# Side-chain replacements in a nanobody against a DUF1902 domain-containing protein

The surface this nanobody covers on its target, a DUF1902 domain-containing protein, is built mostly from β-strands and mixes hydrophobic side chains with polar and charged ones. Every structure and binding outcome here is computed, and none is measured.

Target sequence: MKEWEVIFADQKGEPSALLLHAEHCPSEEDAARAIRSHLFPVMDELDLNDFQDRIISPTARWLKEHSGVTITSIHEVP

Starting nanobody: QVQLVETGGGLVQPGGSLRLSCTASGFTHSFPLATWYRQAPGKQRELVAVISLSGRFRNYTDSVRGRFTISRDNTKNMVYLQMNSLKPEDTAVYYCNVKGSDSWGQGTQVTVSS

Computed backbone of the complex, before any changes:
Amino acid sequence: MKEWEVIFADQKGEPSALLLHAEHCPSEEDAARAIRSHLFPVMDELDLNDFQDRIISPTARWLKEHSGVTITSIHEVP
Amino acid sequence: QVQLVETGGGLVQPGGSLRLSCTASGFTHSFPLATWYRQAPGKQRELVAVISLSGRFRNYTDSVRGRFTISRDNTKNMVYLQMNSLKPEDTAVYYCNVKGSDSWGQGTQVTVSS
Repeated sequence: MKEWEVIFADQKGEPSALLLHAEHCPSEEDAARAIRSHLFPVMDELDLNDFQDRIISPTARWLKEHSGVTITSIHEVP
Repeated sequence: QVQLVETGGGLVQPGGSLRLSCTASGFTHSFPLATWYRQAPGKQRELVAVISLSGRFRNYTDSVRGRFTISRDNTKNMVYLQMNSLKPEDTAVYYCNVKGSDSWGQGTQVTVSS
């Protein structure tokens, strides 16, 4: 298991970060799901039917459109 | 509990340099972001610089970009701020902070004066 840093701008536009443990680099959508769970832990799974067939990263898109949250970078921590 | 100790401040002339150090202790895990803030008398505390755990993400407020450099040594849980080409408007108490901490250290005074 490796450690990955996910840097994002939070809903106030401020830099924030999460650490994830995974064998491979998390995808944008993996990172977006972790950010959503961190920021909105009681929120039900968003309705992906509106996005799933037409976009690659529906959770990342939802974060940007509804909360202003954007992923800045994902890097392995050595 | 998280403890933050800032050192390295002092009195310097305009154009001078200082290197600030922040020691962070009381952690049971790595801190993913470290920041330097500053607060001048009568002003609100403002963000100066931020660095990620890997060091690959770094950002600065516009007024210090190109003059200040943030770095960290994770083996020692230390964060640094190299300040070059100092100006009187950089005069402030400088604080480090880490994500998730509501605690602040005493800060270190930087005074840039002729």

Numbering is sequential along each chain and follows no antibody scheme. In the binder's first binding loop, CDR1, Pro32 rests on target Ala17 and Leu19, while Leu33 covers target Pro15, Ser16 and Ala17. In CDR2, binder Ser52, Leu53 and Ser54 hydrogen-bond to target Glu5. Binder Arg56 lies against target His75, and binder Phe57 against target Ile7 and Thr72.

Each mutant is made from the incumbent, the best design so far, and compared with it.

## L33R/V50G

Problem: Label L33R/V50G as a gain, a loss or neutral for binding.

Solution: A large predicted loss. Binder Leu33 covers target Pro15 through Ala17, and binder Val50 grazes that proline. The mutant cannot be placed reliably, but adding a charge and removing a neighbouring side chain plausibly spoils this mostly nonpolar contact. The starting design stays.

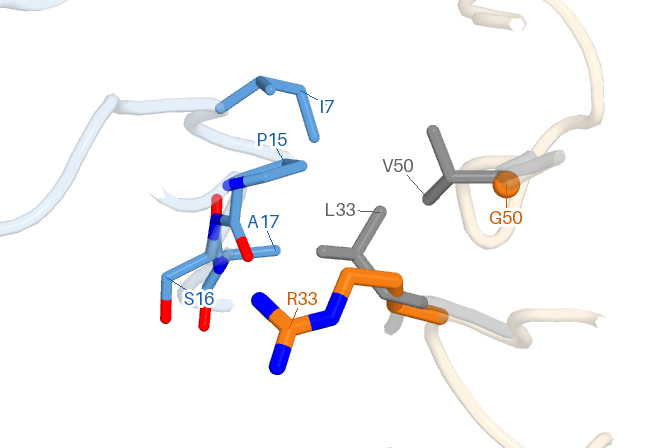
L33R/V50G overlaid on the incumbent's pose near target Pro15, Ser16 and Ala17, with old side chains gray, new ones orange and target residues blue. The close-ups each come from a single predicted structure, whose polar contacts are dashed; the text follows the consensus of the predictions, so the two can differ.

## S52K/L53M

Problem: Is S52K/L53M tolerated without loss of affinity?

Solution: No, predicted affinity falls sharply. In the incumbent, binder Ser52 bonds to target Glu5 beside Ile7, and binder Leu53 touches target Leu19 and Val77. The mutant has no dependable binding geometry. Lysine complements glutamate in charge but may be too long for the serine's place.

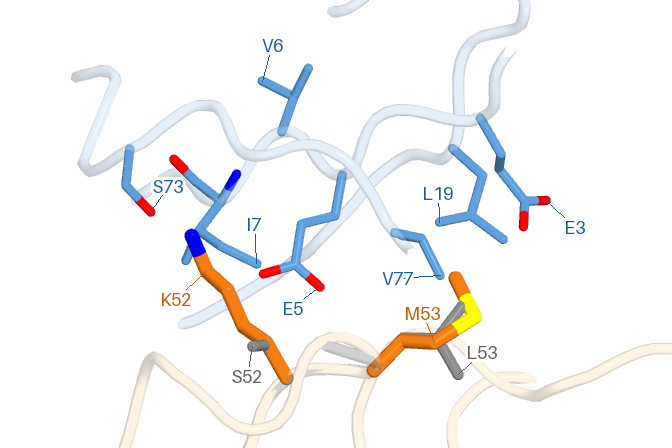
S52K/L53M superimposed on the incumbent's pose, with target Glu5, Ile7, Leu19 and Val77.

## S52Y/K99L

Problem: Is there any binding benefit from S52Y/K99L?

Solution: None, and it is a serious predicted liability. Binder Lys99, in CDR3, only brushes target Ser16, so suspicion falls on putting a bulky ring where binder Ser52 meets target Glu5. With the mutant's placement uncertain, this remains an inference.

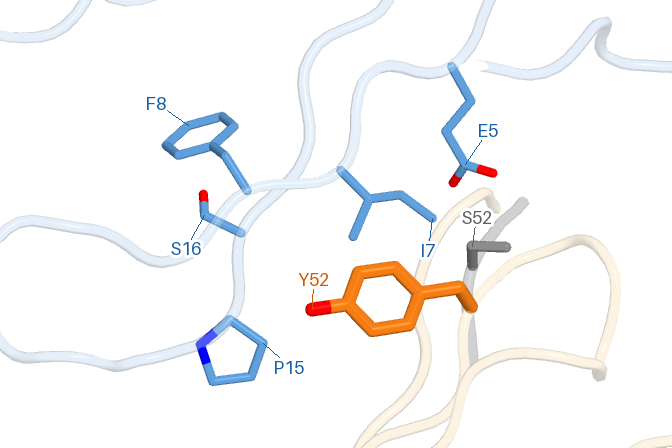
S52Y beside target Glu5, Ile7 and Pro15.

## S54G/K99Y

Problem: Is S54G/K99Y likely to make the binder stickier toward the target?

Solution: No, it is predicted to be less sticky. Binder Gly54 keeps the backbone hydrogen bond to target Glu5 but lacks the one from serine's hydroxyl. Binder Tyr99 meets target Ser16 more fully than lysine does. The lost bond may outweigh that added contact.

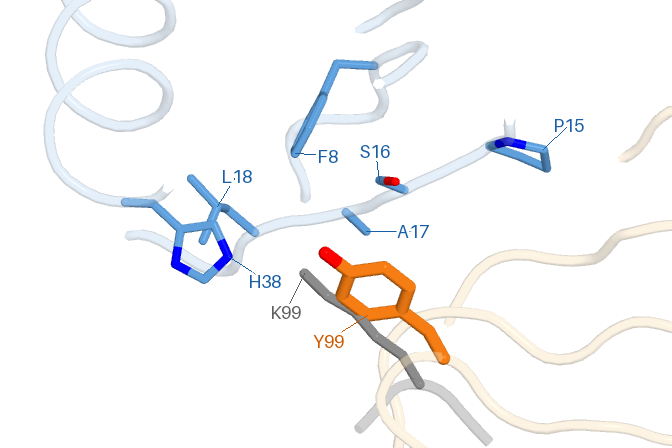
K99Y near target Pro15, Ser16 and Ala17.

## S54H/K99V

Problem: What is the verdict on S54H/K99V?

Solution: Unfavourable, with much weaker predicted binding. No trustworthy complex emerges. Histidine can donate a hydrogen bond, but its ring probably cannot copy the compact hold of binder Ser54 on target Glu5. The valine's share is unknown.

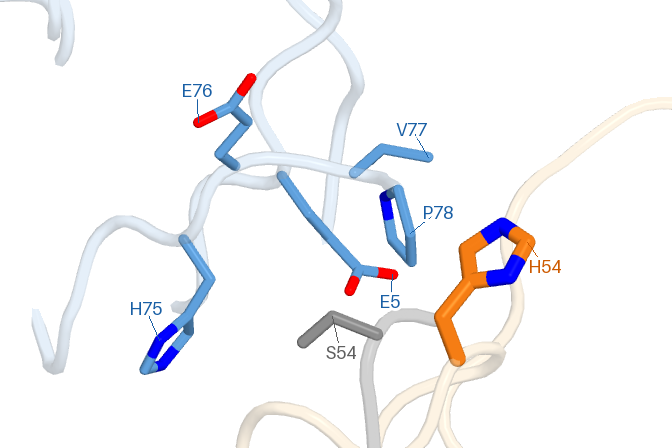
S54H with target Glu5, His75 and Val77.

## S52N/L53G/K99G

Problem: Does S52N/L53G/K99G bind more tightly than the incumbent?

Solution: No, it is predicted to bind far less tightly, and its position on the target is unresolved. Binder Gly53 has no side chain to offer target Leu19 and Val77, and asparagine may not reproduce serine's bond to target Glu5. Two new glycines could also loosen the loops.

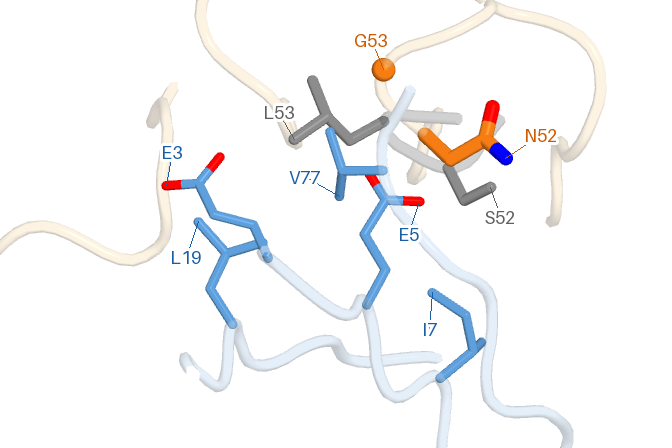
S52N/L53G near target Glu5, Ile7, Leu19 and Val77.

## S54T/R56F

Problem: Is S54T/R56F a gain, a loss or neutral for binding?

Solution: A predicted loss. Binder Thr54 keeps both hydrogen bonds to target Glu5 and adds packing against it and target Val77. Binder Phe56 meets target His75 as arginine does, and binder Phe57 now reaches target Pro15. These contacts do not explain the decline.

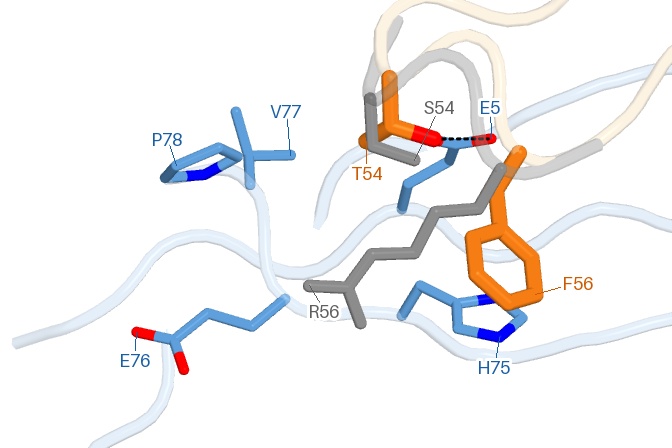
S54T/R56F alongside target Glu5, His75 and Val77.

## P32L/G100N

Problem: Is P32L/G100N tolerated without loss of affinity?

Solution: Yes, and predicted affinity even improves. Binder Leu32 keeps proline's contacts with target Ala17 and Leu19 and adds target Leu18, although binder Leu53 loses touch with target Leu19. Binder Asn100 makes no steady contact. Wider coverage of the strand by leucine is a plausible cause, though neither replacement is tested alone. This mutant becomes the incumbent.

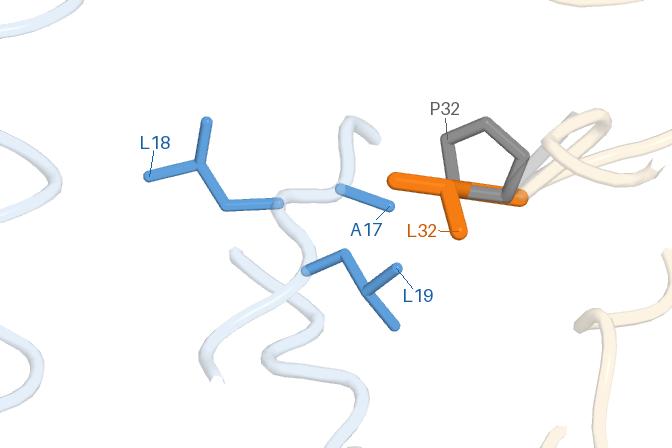
P32L against target Ala17, Leu18 and Leu19.

## L32F/S52F/S54F

Problem: Does L32F/S52F/S54F bring any binding benefit?

Solution: None, as it is a major predicted liability. The mutant finds no convincing fit. Phenylalanines remove both serine hydroxyls that bond to target Glu5 and replace the leucine spanning target Ala17 through Leu19. Lost bonds and crowding probably both contribute.

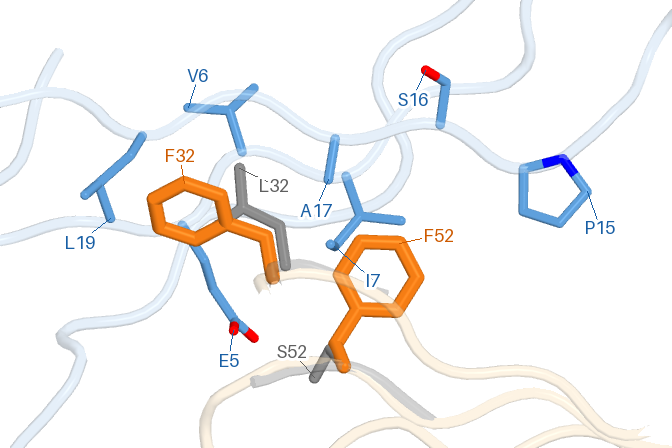
L32F/S52F laid over the incumbent's pose, near target Glu5, Ile7, Ala17 and Leu19.

## S30P/G55K/K99D

Problem: Is S30P/G55K/K99D likely to make the binder stickier?

Solution: Yes, it is predicted to be stickier. None of the new residues touches the target steadily, and binder Asp99 gives up lysine's contact with target Ser16. However, binder Asn100 gains a hydrogen bond to the backbone of target Pro15. The benefit may therefore be indirect, through loop shape. All three replacements carry forward.

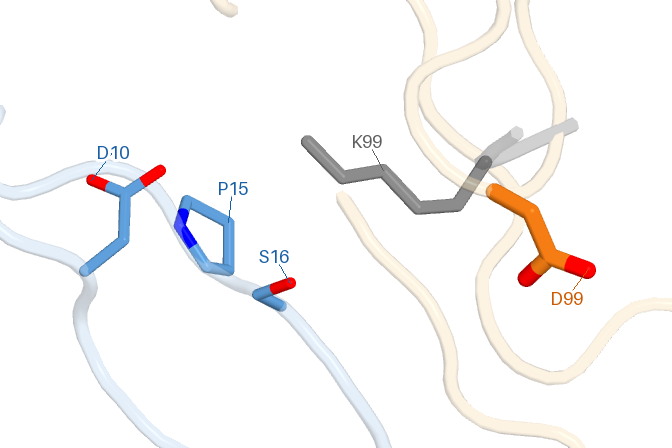
K99D with target Asp10, Pro15 and Ser16.

## S52M/R56H

Problem: What is the verdict on S52M/R56H?

Solution: Unfavourable, with far weaker computed binding. The new contacts cannot be read with confidence. Methionine lacks the hydroxyl that binder Ser52 offers target Glu5, and the shorter binder His56 may fit target His75 differently from arginine.

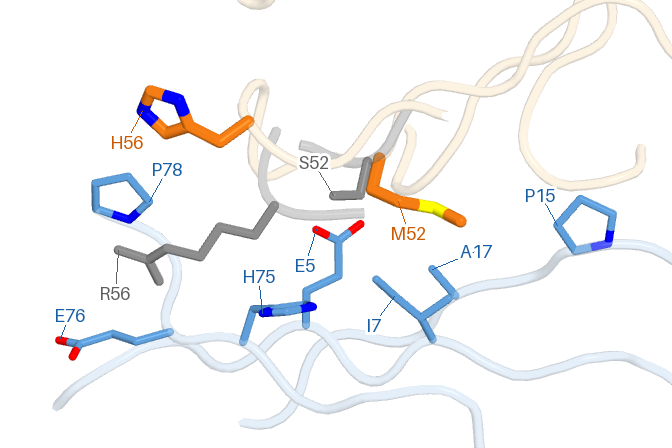
S52M/R56H near target Glu5, Ile7 and His75.

## L32Y/N100G

Problem: Does L32Y/N100G bind more tightly than the incumbent?

Solution: No, its modelled binding is far weaker. Binder Tyr32 keeps target Leu19 but loses Ala17 and Leu18, and binder Gly100 forfeits the bond to target Pro15. Binder Ser52 also loses contact with target Ile7. Either replacement could account for the drop.

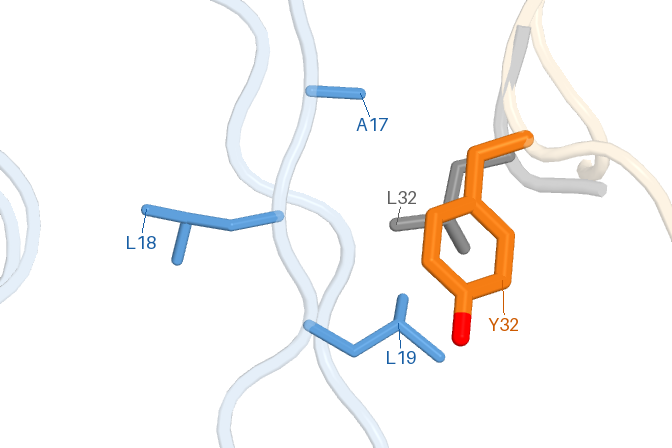
L32Y beside target Ala17, Leu18 and Leu19.

## L32F/S54T

Problem: Label L32F/S54T as a gain, a loss or neutral for binding.

Solution: A large predicted loss. Binder Thr54 preserves the bonds to target Glu5 and adds contact with target Val77. Binder Phe32, like tyrosine, retains only target Leu19. This suggests that a flat ring follows the strand less well than leucine, although threonine may also carry a cost.

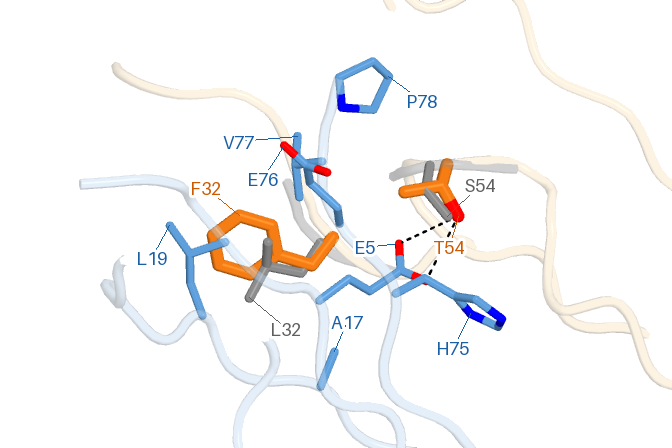
L32F/S54T with target Glu5, Ala17, Leu19 and Val77.

## A34M/R58I

Problem: Is A34M/R58I tolerated without loss of affinity?

Solution: Yes, and computed affinity rises. Neither position has a lasting target contact before or after. Binder Phe57 gains contact with target Pro15, while binder Ser52 parts from target Ile7. The replacements may adjust how the loops are supported, but the contacts do not settle the cause. Both join the incumbent.

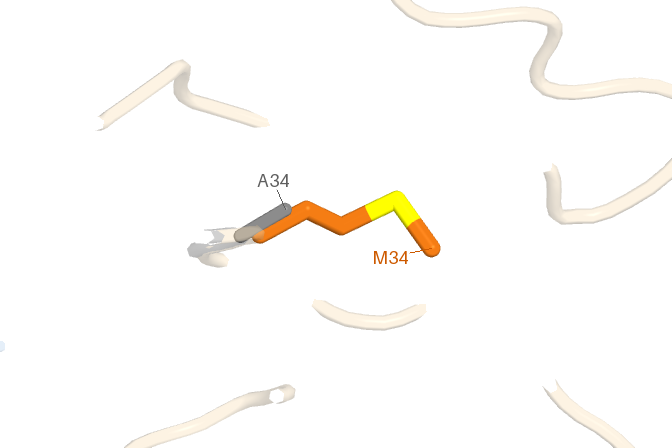
A34M, with no target residue close enough to be drawn.

## R56S/F57L

Problem: Is there any binding benefit from R56S/F57L?

Solution: None, and the predicted penalty is large. Binder Ser56 stays against target His75 and adds hydrogen bonds to it and to target Glu5. Yet binder Leu57 only skims target Ile7 and Pro15, where phenylalanine covers both plus Thr72. Binder Ser54 also loses its packing against target Glu5. The new bonds apparently cannot repay the lost packing.

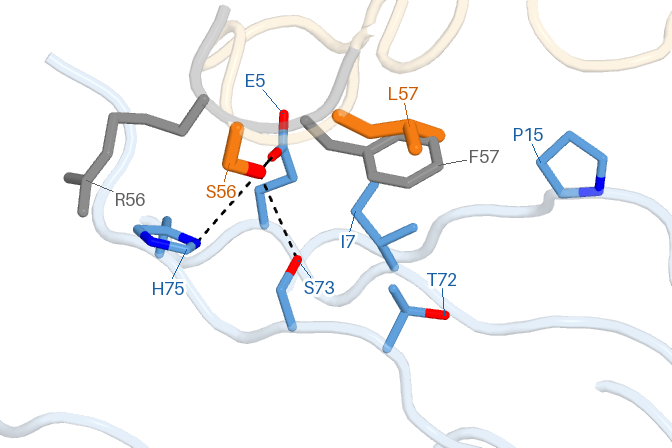
R56S/F57L near target Glu5, Ile7, Pro15, Thr72 and His75.

## L33Y/L53M

Problem: Is L33Y/L53M likely to make the binder stickier?

Solution: No, it is expected to be much less sticky. In the incumbent, binder Leu33 covers target Pro15 through Ala17, and binder Leu53 meets target Val77. Tyrosine and methionine may match these surfaces poorly, but there is no reliable complex to show how.

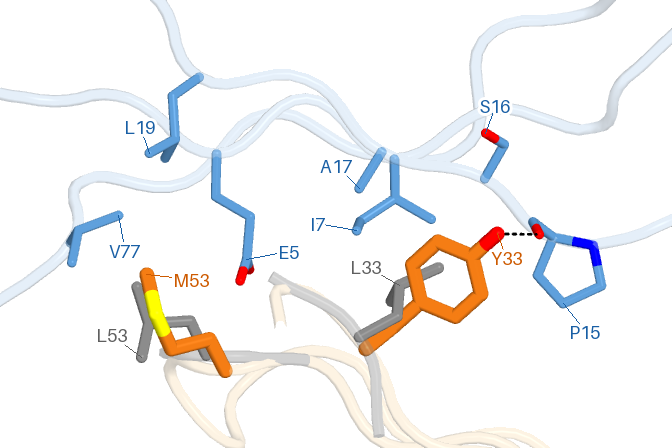
L33Y/L53M with target Pro15, Ser16, Ala17 and Val77.

## L33F/R56I

Problem: What is the verdict on L33F/R56I?

Solution: Unfavourable, with predicted binding greatly weakened. Binder Phe33 still covers target Pro15 through Ala17, and binder Ile56 still meets target His75. Elsewhere, packing is lost between binder Ser54 and target Glu5, and between binder Phe57 and target Pro15. The new side chains may keep their own partners while displacing their neighbours.

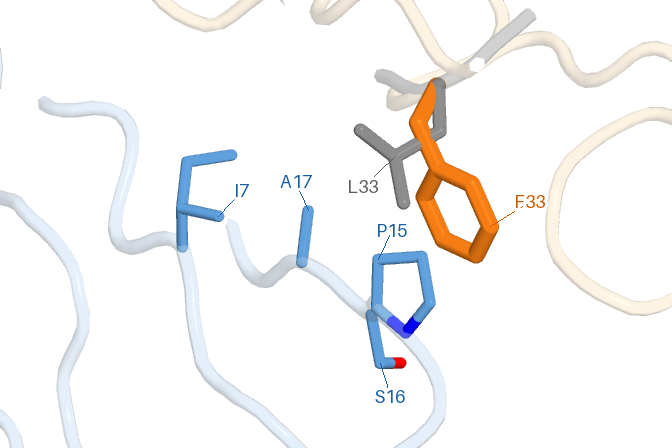
L33F against target Ile7, Pro15, Ser16 and Ala17.

## L33T/S52L/S54I

Problem: Does L33T/S52L/S54I bind more tightly than the incumbent?

Solution: No, it is predicted to bind much less tightly, with no well-defined arrangement on the target. Binder Leu52 and Ile54 offer target Glu5 hydrocarbon in place of hydroxyls, probably a poor setting for its charge. The smaller binder Thr33 may also cover less of target Pro15 through Ala17.

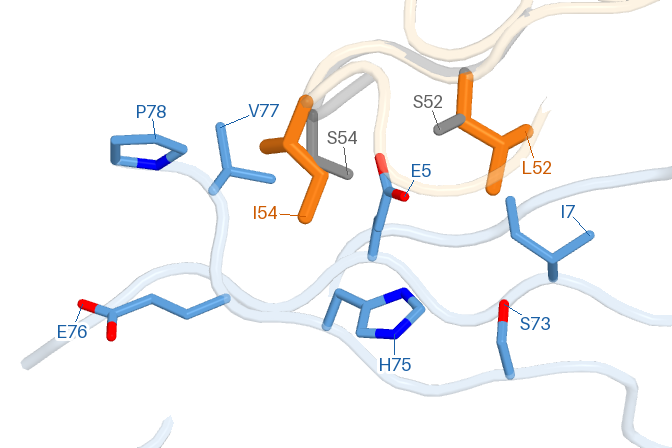
S52L/S54I overlaid on the incumbent's pose, near target Glu5, Ile7, His75 and Val77.

## The resulting design

The best design combines P32L/G100N, S30P/G55K/K99D and A34M/R58I. It is predicted to bind far better than the start, through a confidently modelled interface.

Final nanobody: QVQLVETGGGLVQPGGSLRLSCTASGFTHPFLLMTWYRQAPGKQRELVAVISLSKRFINYTDSVRGRFTISRDNTKNMVYLQMNSLKPEDTAVYYCNVDNSDSWGQGTQVTVSS

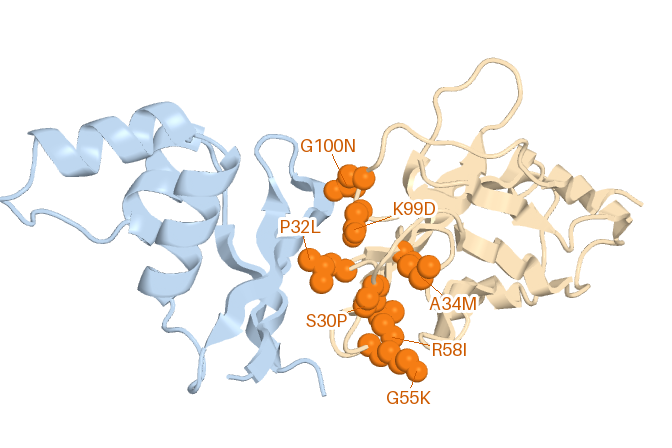
The whole final complex, with the target pale blue, the binder pale orange and side chains that differ from the start as orange spheres.

## What this target wants from a binder

The predictions favour small hydrogen-bond donors around target Glu5: the hydroxyls of binder Ser52 and Ser54, supported by the backbone at binder positions 53 and 54. Every mutant that replaces either serine fares worse, though each also carries another replacement.

Around that polar centre, they favour nonpolar side chains of particular shapes. Binder Leu32 and Leu33 cover target Pro15 through Leu19, binder Leu53 meets target Val77, and the ring of binder Phe57 spans target Ile7, Pro15 and Thr72. Binder Leu47 and Val50 also lie against target Pro15, whose backbone bonds to binder Asn100, and binder Arg56 remains against target His75.

The predictions argue against aromatic rings at binder positions 32 and 33, bulk at 52 and 54, and trading the ring at 57 for hydrogen bonds nearby. They favour keeping these contacts while varying the surrounding loop positions, where replacements can improve modelled binding without touching the target.